The target was stage V sporulation protein G from Halarsenatibacteraceae.

Target sequence: MDITDVRIFPVSGSSNLKAFASLTLEDSFVVRGIKVIEGKNGLFASMPDREWKGSYYDVCFPVTNTLREDIQEQVLNGFNRASEKTG

Starting nanobody, numbered sequentially along the chain: EVQLVESGGGLVQPGGSLRLSCTASGMDGPIILMGWYRQAPGNQRELAATIFFPGITNYADSVKGRFTISRDKNTVYLQMNSLKPEDTAVYYCHLLLKIPEYGYLNYWGQGTQVTVSS

In silico complex, binder last:
């Protein structure tokens, strides 16, 4: 399953939320609301989630390791490129 | 601290069956998936089966139709039927968590040996 587009929407400010992202799968399915977060072990992409009974659960997610790693890599590379352009 | 307790391995003849289990405890966040990887001597660790909450499953092509993964709360089971010598490996329980400040973290069991020989 191929990621065919990634878009980065940087968030200004000092919070650990650095950007929103979207991705398109197979030129056919768009996932919006991905967050680029600066965590304690570095940046990561958090899939869209919702609150249920006091906890947060991903509403969509990759079912293969290959796609999970590809999403992290492409979203974070996109964020890094967007940050370098503005700097 | 996260702990994974595996059981169910052993020696079995070709065509036989085994049932592996793995119980997870000590999680600091919601479970994304649990599953089983396997590693034969001299090979890289490879996926055998995964189960996502609330029940979506994924299998390696080499085990489809023979292995069934299932879940009861924080325990996953791998029913292995029609076992072949090629299934001989150490089977590792796998856990993926989402932890708010750390992201997605992988945890592994200590492994349980499955040996299929005539």
């Amino acid at each position: 399953m191929d990621i065919t587009d990634v878009r980065i929407f940087p968030v200004s400010g000092s919070s650990n939320l650095k950007a929103f992202a979207s991705l398109t799968l197979e030129d056919s399915f768009v996932v919006r609301g991905i967050k680029v977060i600066e965590g304690k072990n570095g940046l990561f992409a958090s899939m869209p989630d919702r609150e249920w009974k006091g906890s947060y659960y991903d509403v969509c997610f990759p079912v293969t390791n290959t796609l999970r790693e590809d999403i992290q890599e492409q979203v974070l590379n996109g964020f890094n490129r967007a940050s370098e352009k503005t700097g | 601290e996260v702990q994974l307790v595996e059981s169910g391995g052993g020696l079995v003849q070709p065509g036989g069956s085994l049932r592996l289990s793995c119980t997870a405890s000590g999680m600091d966040g919601p479970i994304i998936l649990m599953g089983w990887y396997r590693q034969a001597p001299g090979n890289q660790r490879e996926l055998a089966a995964t189960i996502f909450f609330p029940g979506i499953t994924n299998y390696a092509d080499s085990v489809k139709g023979r292995f069934t993964i299932s879940r009861d709360k924080n325990t996953v089971y791998l029913q292995m039927n029609s076992l072949k010598p090629e299934d001989t490996a150490v089977y590792y329980c796998h856990l993926l968590l989402k932890i708010p400040e750390y992201g997605y973290l992988n945890y592994w069991g200590q492994g349980t040996q499955v040996t299929v020989s005539s």

All structures and binding effects described here were computed, and none was measured experimentally.

The first step, Leu96Arg in the binder's CDR3, was a predicted improvement on the starting design and became the working design. Like the leucine, the arginine lay against target Arg68, although this brought like charges together. Elsewhere, binder Ile56 and Asn58 gained contacts with target Phe61 and Val63, which may have outweighed the repulsion.

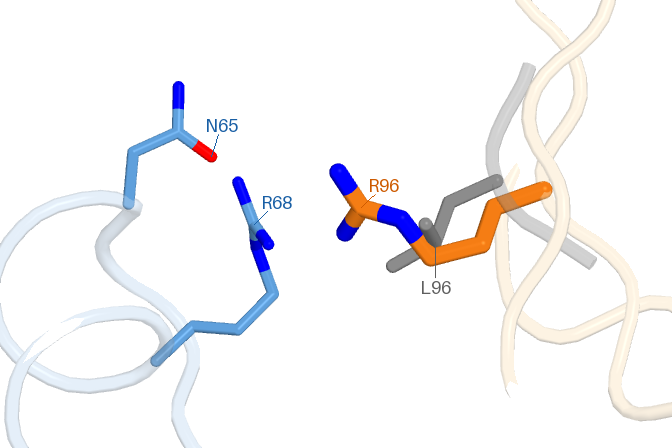
Leu96Arg near target Asn65 and Arg68, with the old side chain gray, the new one orange and target residues blue. The close-ups each come from a single predicted structure, whose polar contacts are dashed; the text counts only contacts that most of the models share.

Introducing Ile32Gln/Asn58Val raised predicted binding, and both substitutions were kept. In CDR1, Ile32 had only grazed target Asp58, whereas the glutamine amide hydrogen-bonded to it. In CDR2, valine preserved the contact with target Val63 and made it nonpolar, while binder Ile56 lost touch with target Phe61.

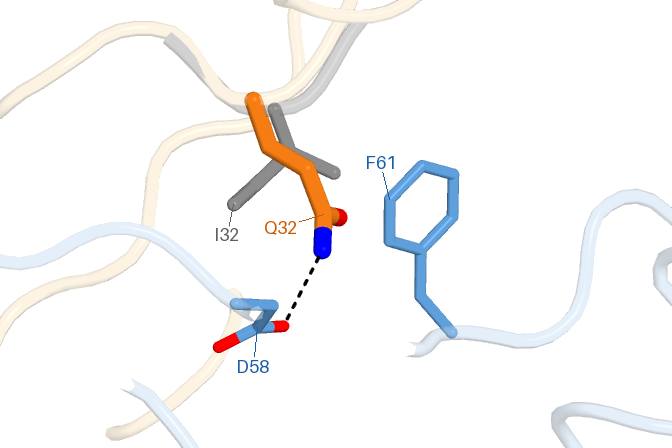
Ile32Gln with target Asp58 and Phe61.

When Arg96Gly/Tyr102Arg was introduced, predicted binding held about steady, and the working design stayed as it was. Glycine gave up both the contact with target Arg68 and the repulsion from it. In CDR3, Tyr102 had rested against target Lys40 and Asn41, which arginine only brushed. Binder Gln32 moved its hydrogen bonding from the side chain of target Asp58 to the nearby backbone, so losses and gains may have cancelled.

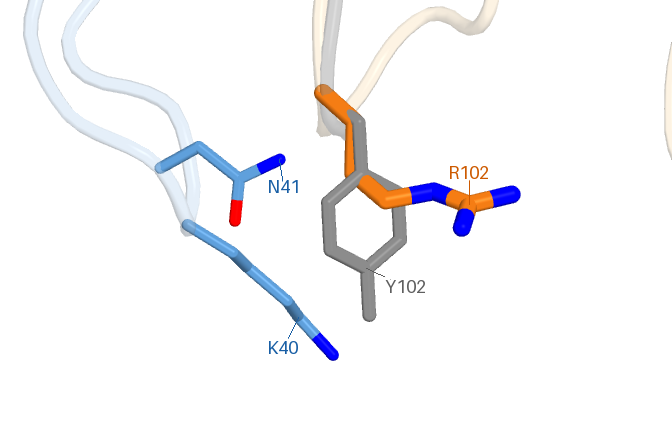
Tyr102Arg with target Lys40 and Asn41.

Phe52Ile/Tyr102Gln strengthened modelled binding and was carried forward. In CDR2, isoleucine kept the contact with target Phe61 but not Val63, and Gln102 touched target Lys40 and Asn41 only lightly. The benefit may have come from resettling around the smaller side chains: binder Gln32 reached target Phe61, and Arg96 hydrogen-bonded to the backbone of target Pro62. Binder framework residue Tyr37 switched its hydrogen bond to the backbone of target Asn65.

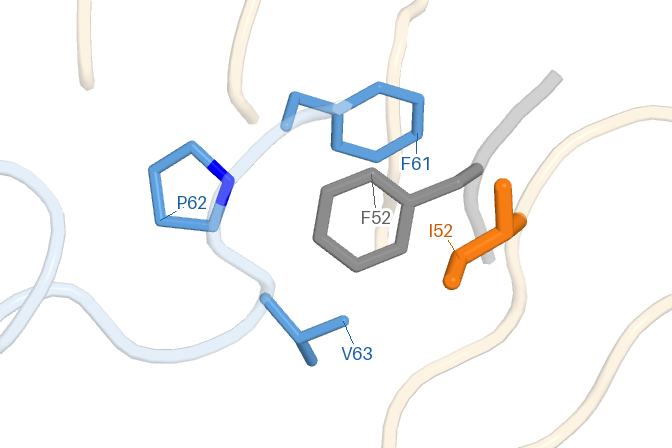
Phe52Ile with target Phe61, Pro62 and Val63.

Ile52Tyr/Tyr104Asp greatly weakened the predicted interaction, left no reliable binding pose and was discarded. Tyr104, in CDR3, had hydrogen-bonded to target Asp58 and the Met47 backbone. A short, negative aspartate would suit that acidic neighbor poorly, but the simultaneous change beside target Phe61 could also have been responsible.

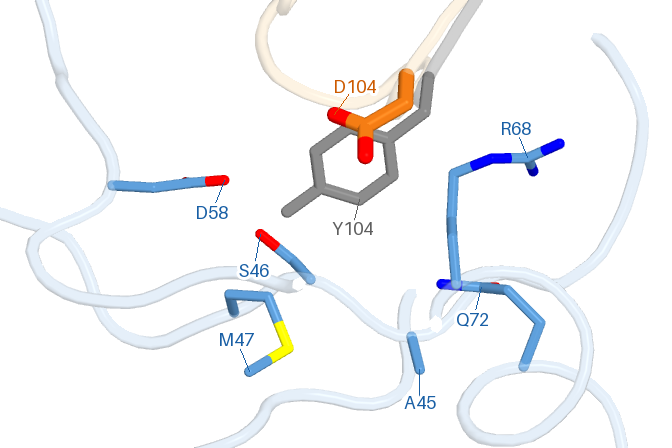
Tyr104Asp laid onto the earlier pose, with target Met47, Asp58 and Arg68.

Ile52Leu/Lys98Leu was a large predicted regression from the working design and was set aside, with the binder no longer placed confidently. Lys98, in CDR3, had formed salt bridges with target Asp49 and Asp58 and a hydrogen bond with Ser46. Leucine can make none of these, which probably mattered more than the conservative exchange at position 52.

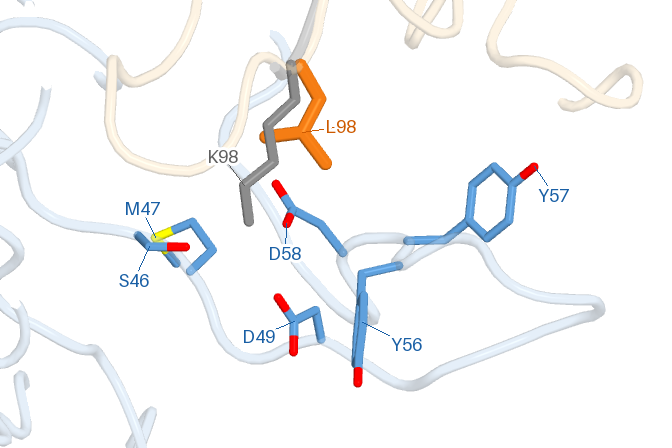
Lys98Leu laid onto the earlier pose, with target Ser46, Asp49 and Asp58.

Introducing Ile52Phe/Pro54Phe left predicted binding essentially intact, and the pair was not adopted. Phe52 regained target Val63, while position 54 in CDR2 made no stable contact before or after. The pose shifted, bringing binder Pro30 and Phe53 against target Ser55 and Tyr57. These gains apparently offset the loss of the Gln32 contact with target Phe61 and of backbone hydrogen bonds to target Pro62 and Asn65.

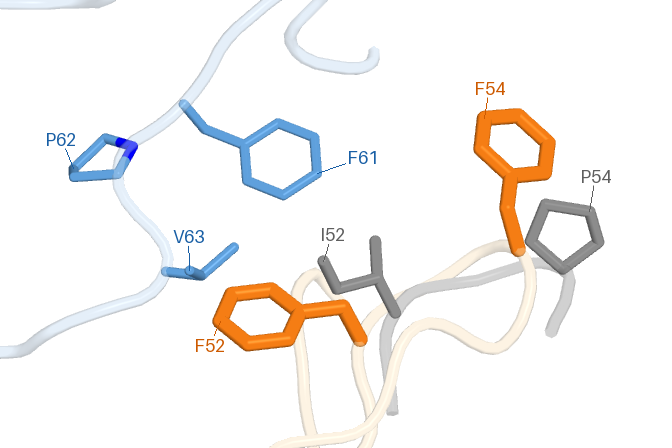
Ile52Phe/Pro54Phe with target Phe61, Pro62 and Val63.

With Arg96Asp/Tyr104Lys, predicted binding declined sharply, no dependable pose emerged, and the pair was rejected. The new charges nominally complemented target Arg68 and Asp58. However, Arg96 had hydrogen-bonded to target Asn65 and the Pro62 and Val63 backbone, and aspartate cannot donate such bonds. The Tyr104 ring and hydroxyl were also lost, so charge matching seemingly could not replace these specific contacts.

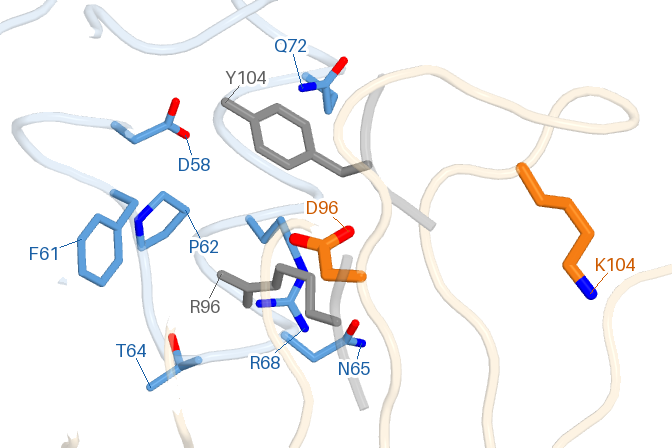
Arg96Asp/Tyr104Lys with target Asp58, Pro62, Asn65 and Arg68.

Gln32Ile, a return to the starting residue, weakened modelled binding severely and was not kept. Isoleucine still touched target Phe61 but could not hydrogen-bond to Asp58. As a lone substitution, it pointed to the value of the glutamine amide.

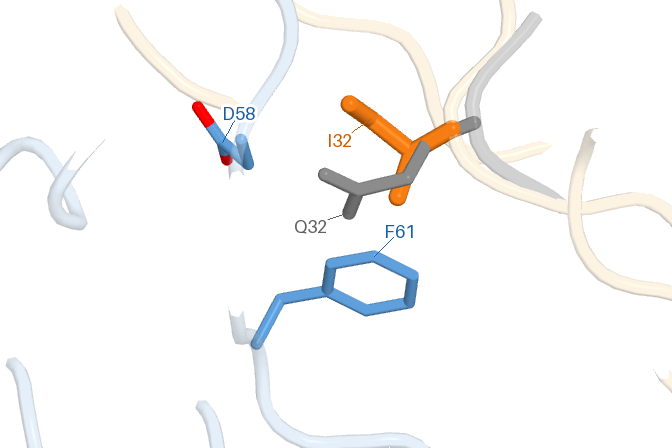
Gln32Ile with target Asp58 and Phe61.

Gln32Val also greatly weakened the predicted interaction and was dropped. Valine likewise retained target Phe61 without bonding to Asp58. Binder Tyr37 lost its hydrogen bond to the target Asn65 backbone, and a new contact between binder Thr50 and target Val63 did not compensate. Nonpolar contact alone appeared insufficient at position 32.

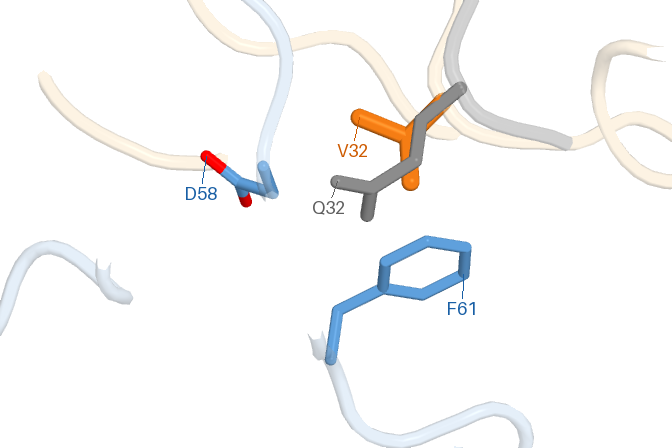
Gln32Val with target Asp58 and Phe61.

Leu33Ile in CDR1 was a predicted regression, so leucine stayed. Leu33 had only skimmed target Phe61, Pro62 and Val63, whereas isoleucine sat more firmly against Phe61 and Val63. The contacts did not explain the decline.

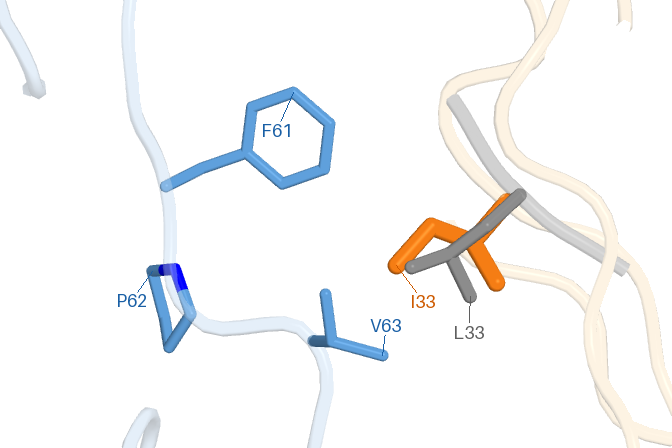
Leu33Ile with target Phe61, Pro62 and Val63.

Introducing Arg96Trp lowered predicted binding substantially, and arginine was retained. The indole lay against target Phe61, Pro62 and Arg68 but reproduced none of the arginine's hydrogen bonds. Binder Gln32 also lost target Asp58 and Phe61, and Tyr37 lost the target Asn65 backbone. Since glycine had been tolerated in an earlier pair, disruption by the bulky ring was a plausible cause.

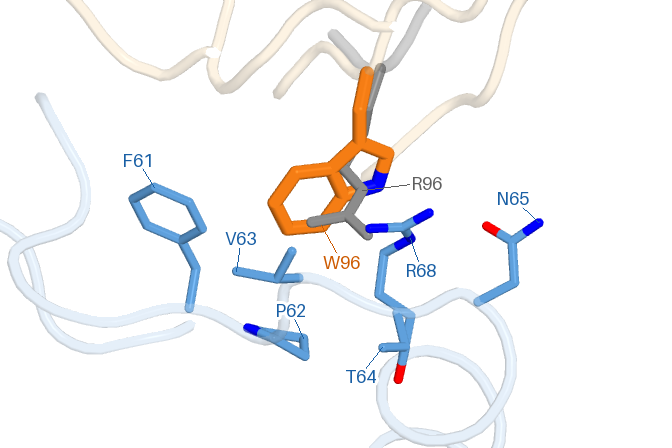
Arg96Trp with target Phe61, Pro62, Val63, Asn65 and Arg68.

When Arg96Lys/Lys98Asn was introduced, predicted binding fell steeply and the pose became uncertain, so neither substitution was kept. Lysine preserved the charge at position 96 but lacked the guanidinium group suited to bridging target backbone carbonyls. The shorter, neutral Asn98 could not form salt bridges with target Asp49 and Asp58. Either loss could have contributed.

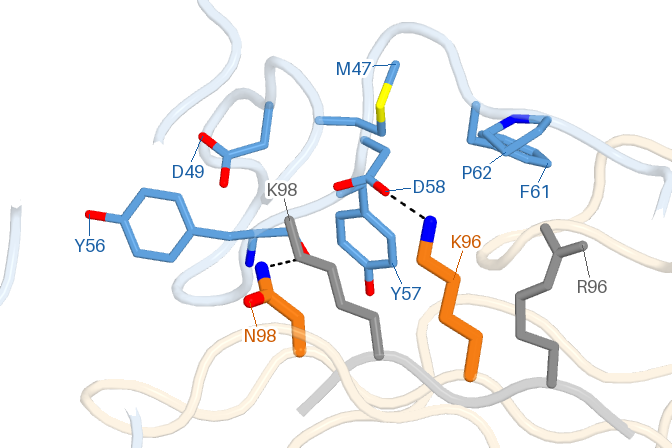
Arg96Lys/Lys98Asn with target Asp49, Asp58 and Pro62.

Leu33Phe/Tyr104His strongly weakened modelled binding, gave no trustworthy pose and was discarded. Phenylalanine may have crowded the target stretch from Phe61 to Val63. Histidine, being shorter than tyrosine, may have failed to reach target Asp58 and the Met47 backbone.

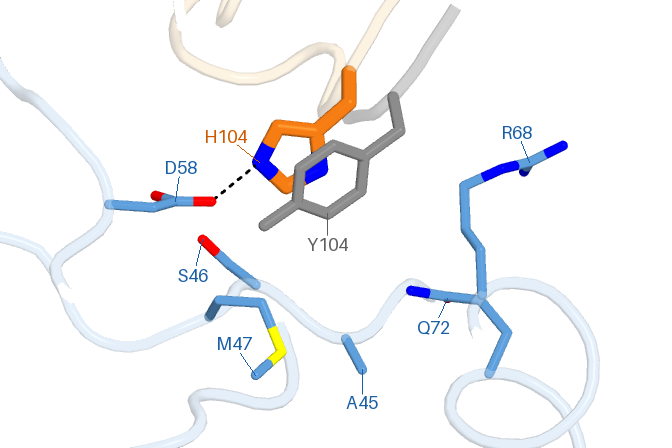
Tyr104His with target Met47, Asp58 and Arg68.

Asn106Glu in CDR3 strengthened the predicted interaction and entered the working design. Asparagine had made only glancing contact with target Asn65 and Arg68. The longer, negative glutamate lay against Arg68 and formed a salt bridge with it, the likely source of the gain. Binder Tyr104 also reached target Arg68, and Leu33 settled against target Val63.

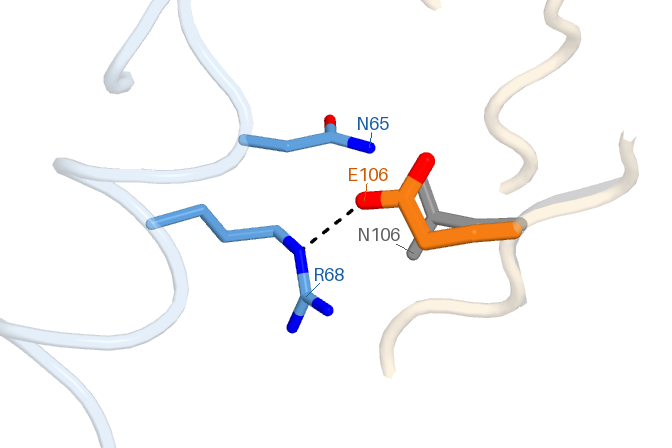
Asn106Glu with target Asn65 and Arg68.

Ile56Glu/Leu105Phe was a predicted improvement and was carried forward. Position 56 in CDR2 had no lasting target contact with either residue. In CDR3, Phe105 met target Lys40, which leucine had not, plausibly using the lysine's aliphatic stem. The backbone hydrogen bond to Lys40 passed from binder Glu101 to Gln102, while Glu101 bonded to target Asn16 and Tyr104 gained target Phe44. These changes suggested a better-seated CDR3, although neither substitution was tested alone.

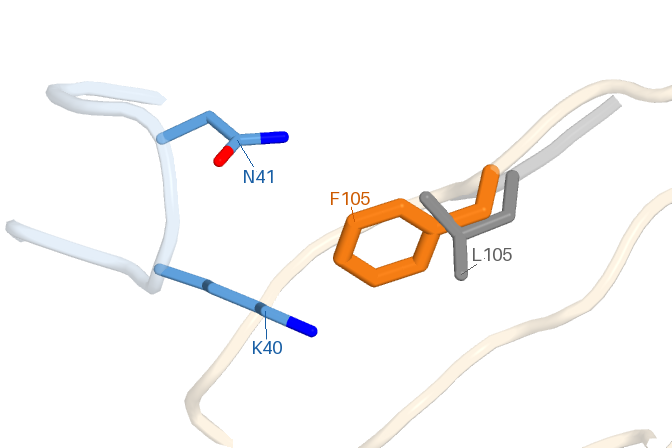
Leu105Phe with target Lys40 and Asn41.

Introducing Lys98Pro/Tyr104Leu lowered predicted binding drastically, and the variant, which could not be positioned reliably, was rejected. Neither nonpolar replacement could supply the bonds that Lys98 and Tyr104 had made to target Ser46, Met47 and Asp58. Proline may also have distorted the loop.

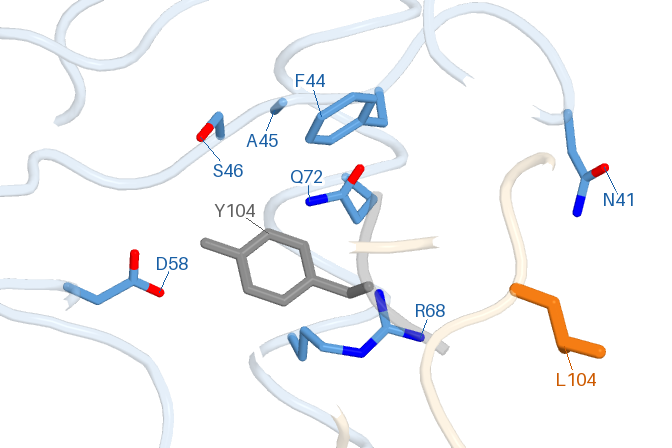
Tyr104Leu laid onto the earlier pose, with target Phe44, Ser46, Asp58 and Arg68.

When Ile52Tyr was introduced alone, predicted binding dropped sharply, and isoleucine was retained. Tyrosine still touched target Phe61, but binder Gln32, Leu33 and Tyr37 lost contacts with target Phe61, Val63 and the Asn65 backbone, respectively. New contacts from binder Pro54 and Lys98 did not make up for this. Because phenylalanine had been tolerated, the added hydroxyl may have fitted this nonpolar patch poorly.

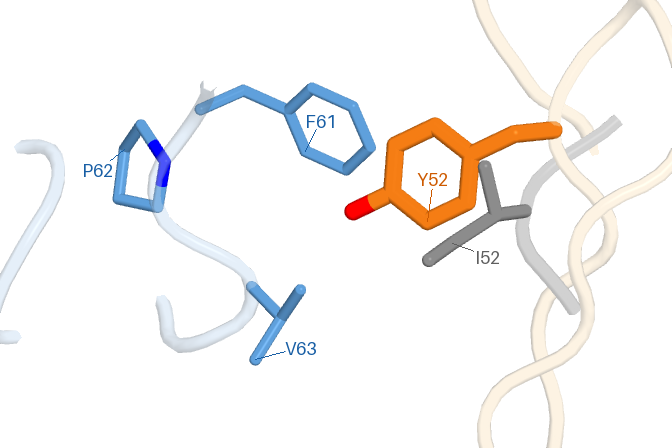
Ile52Tyr with target Phe61, Pro62 and Val63.

The best design overall carried Ile32Gln/Phe52Ile/Ile56Glu/Asn58Val/Leu96Arg/Tyr102Gln/Leu105Phe/Asn106Glu. It had a confidently modelled interface and was predicted to bind far better than the starting nanobody.

Final sequence: EVQLVESGGGLVQPGGSLRLSCTASGMDGPIQLMGWYRQAPGNQRELAATIIFPGETVYADSVKGRFTISRDKNTVYLQMNSLKPEDTAVYYCHLRLKIPEQGYFEYWGQGTQVTVSS

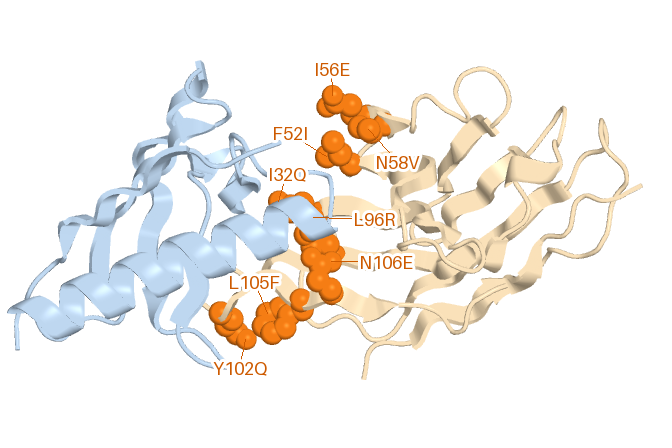
The final complex, with the target pale blue, the binder pale orange and side chains that differ from the start as orange spheres.

The predictions favored a binder that surrounded target Asp58 with hydrogen-bond donors: an amide at position 32, lysine at 98 and tyrosine at 104. The latter two also bonded to target Ser46 and the Met47 backbone, respectively. Every variant replacing either fared far worse, though always alongside a second substitution. Target Phe61 and Val63 suited nonpolar side chains, namely Leu33, Ile52 and Val58, with binder Tyr37 bonding to the Asn65 backbone nearby. Arginine was favored at position 96, where it reached the target Pro62 and Val63 backbone, together with glutamate at 106 to pair with target Arg68. Near target Lys40, the preferred design used the backbone of Gln102 and the ring of Phe105.

The predictions disfavored branched nonpolar residues at position 32, isoleucine at 33, tyrosine at 52 and tryptophan at 96. Added nonpolar contact was generally a poor trade when it cost the hydrogen bonds around it.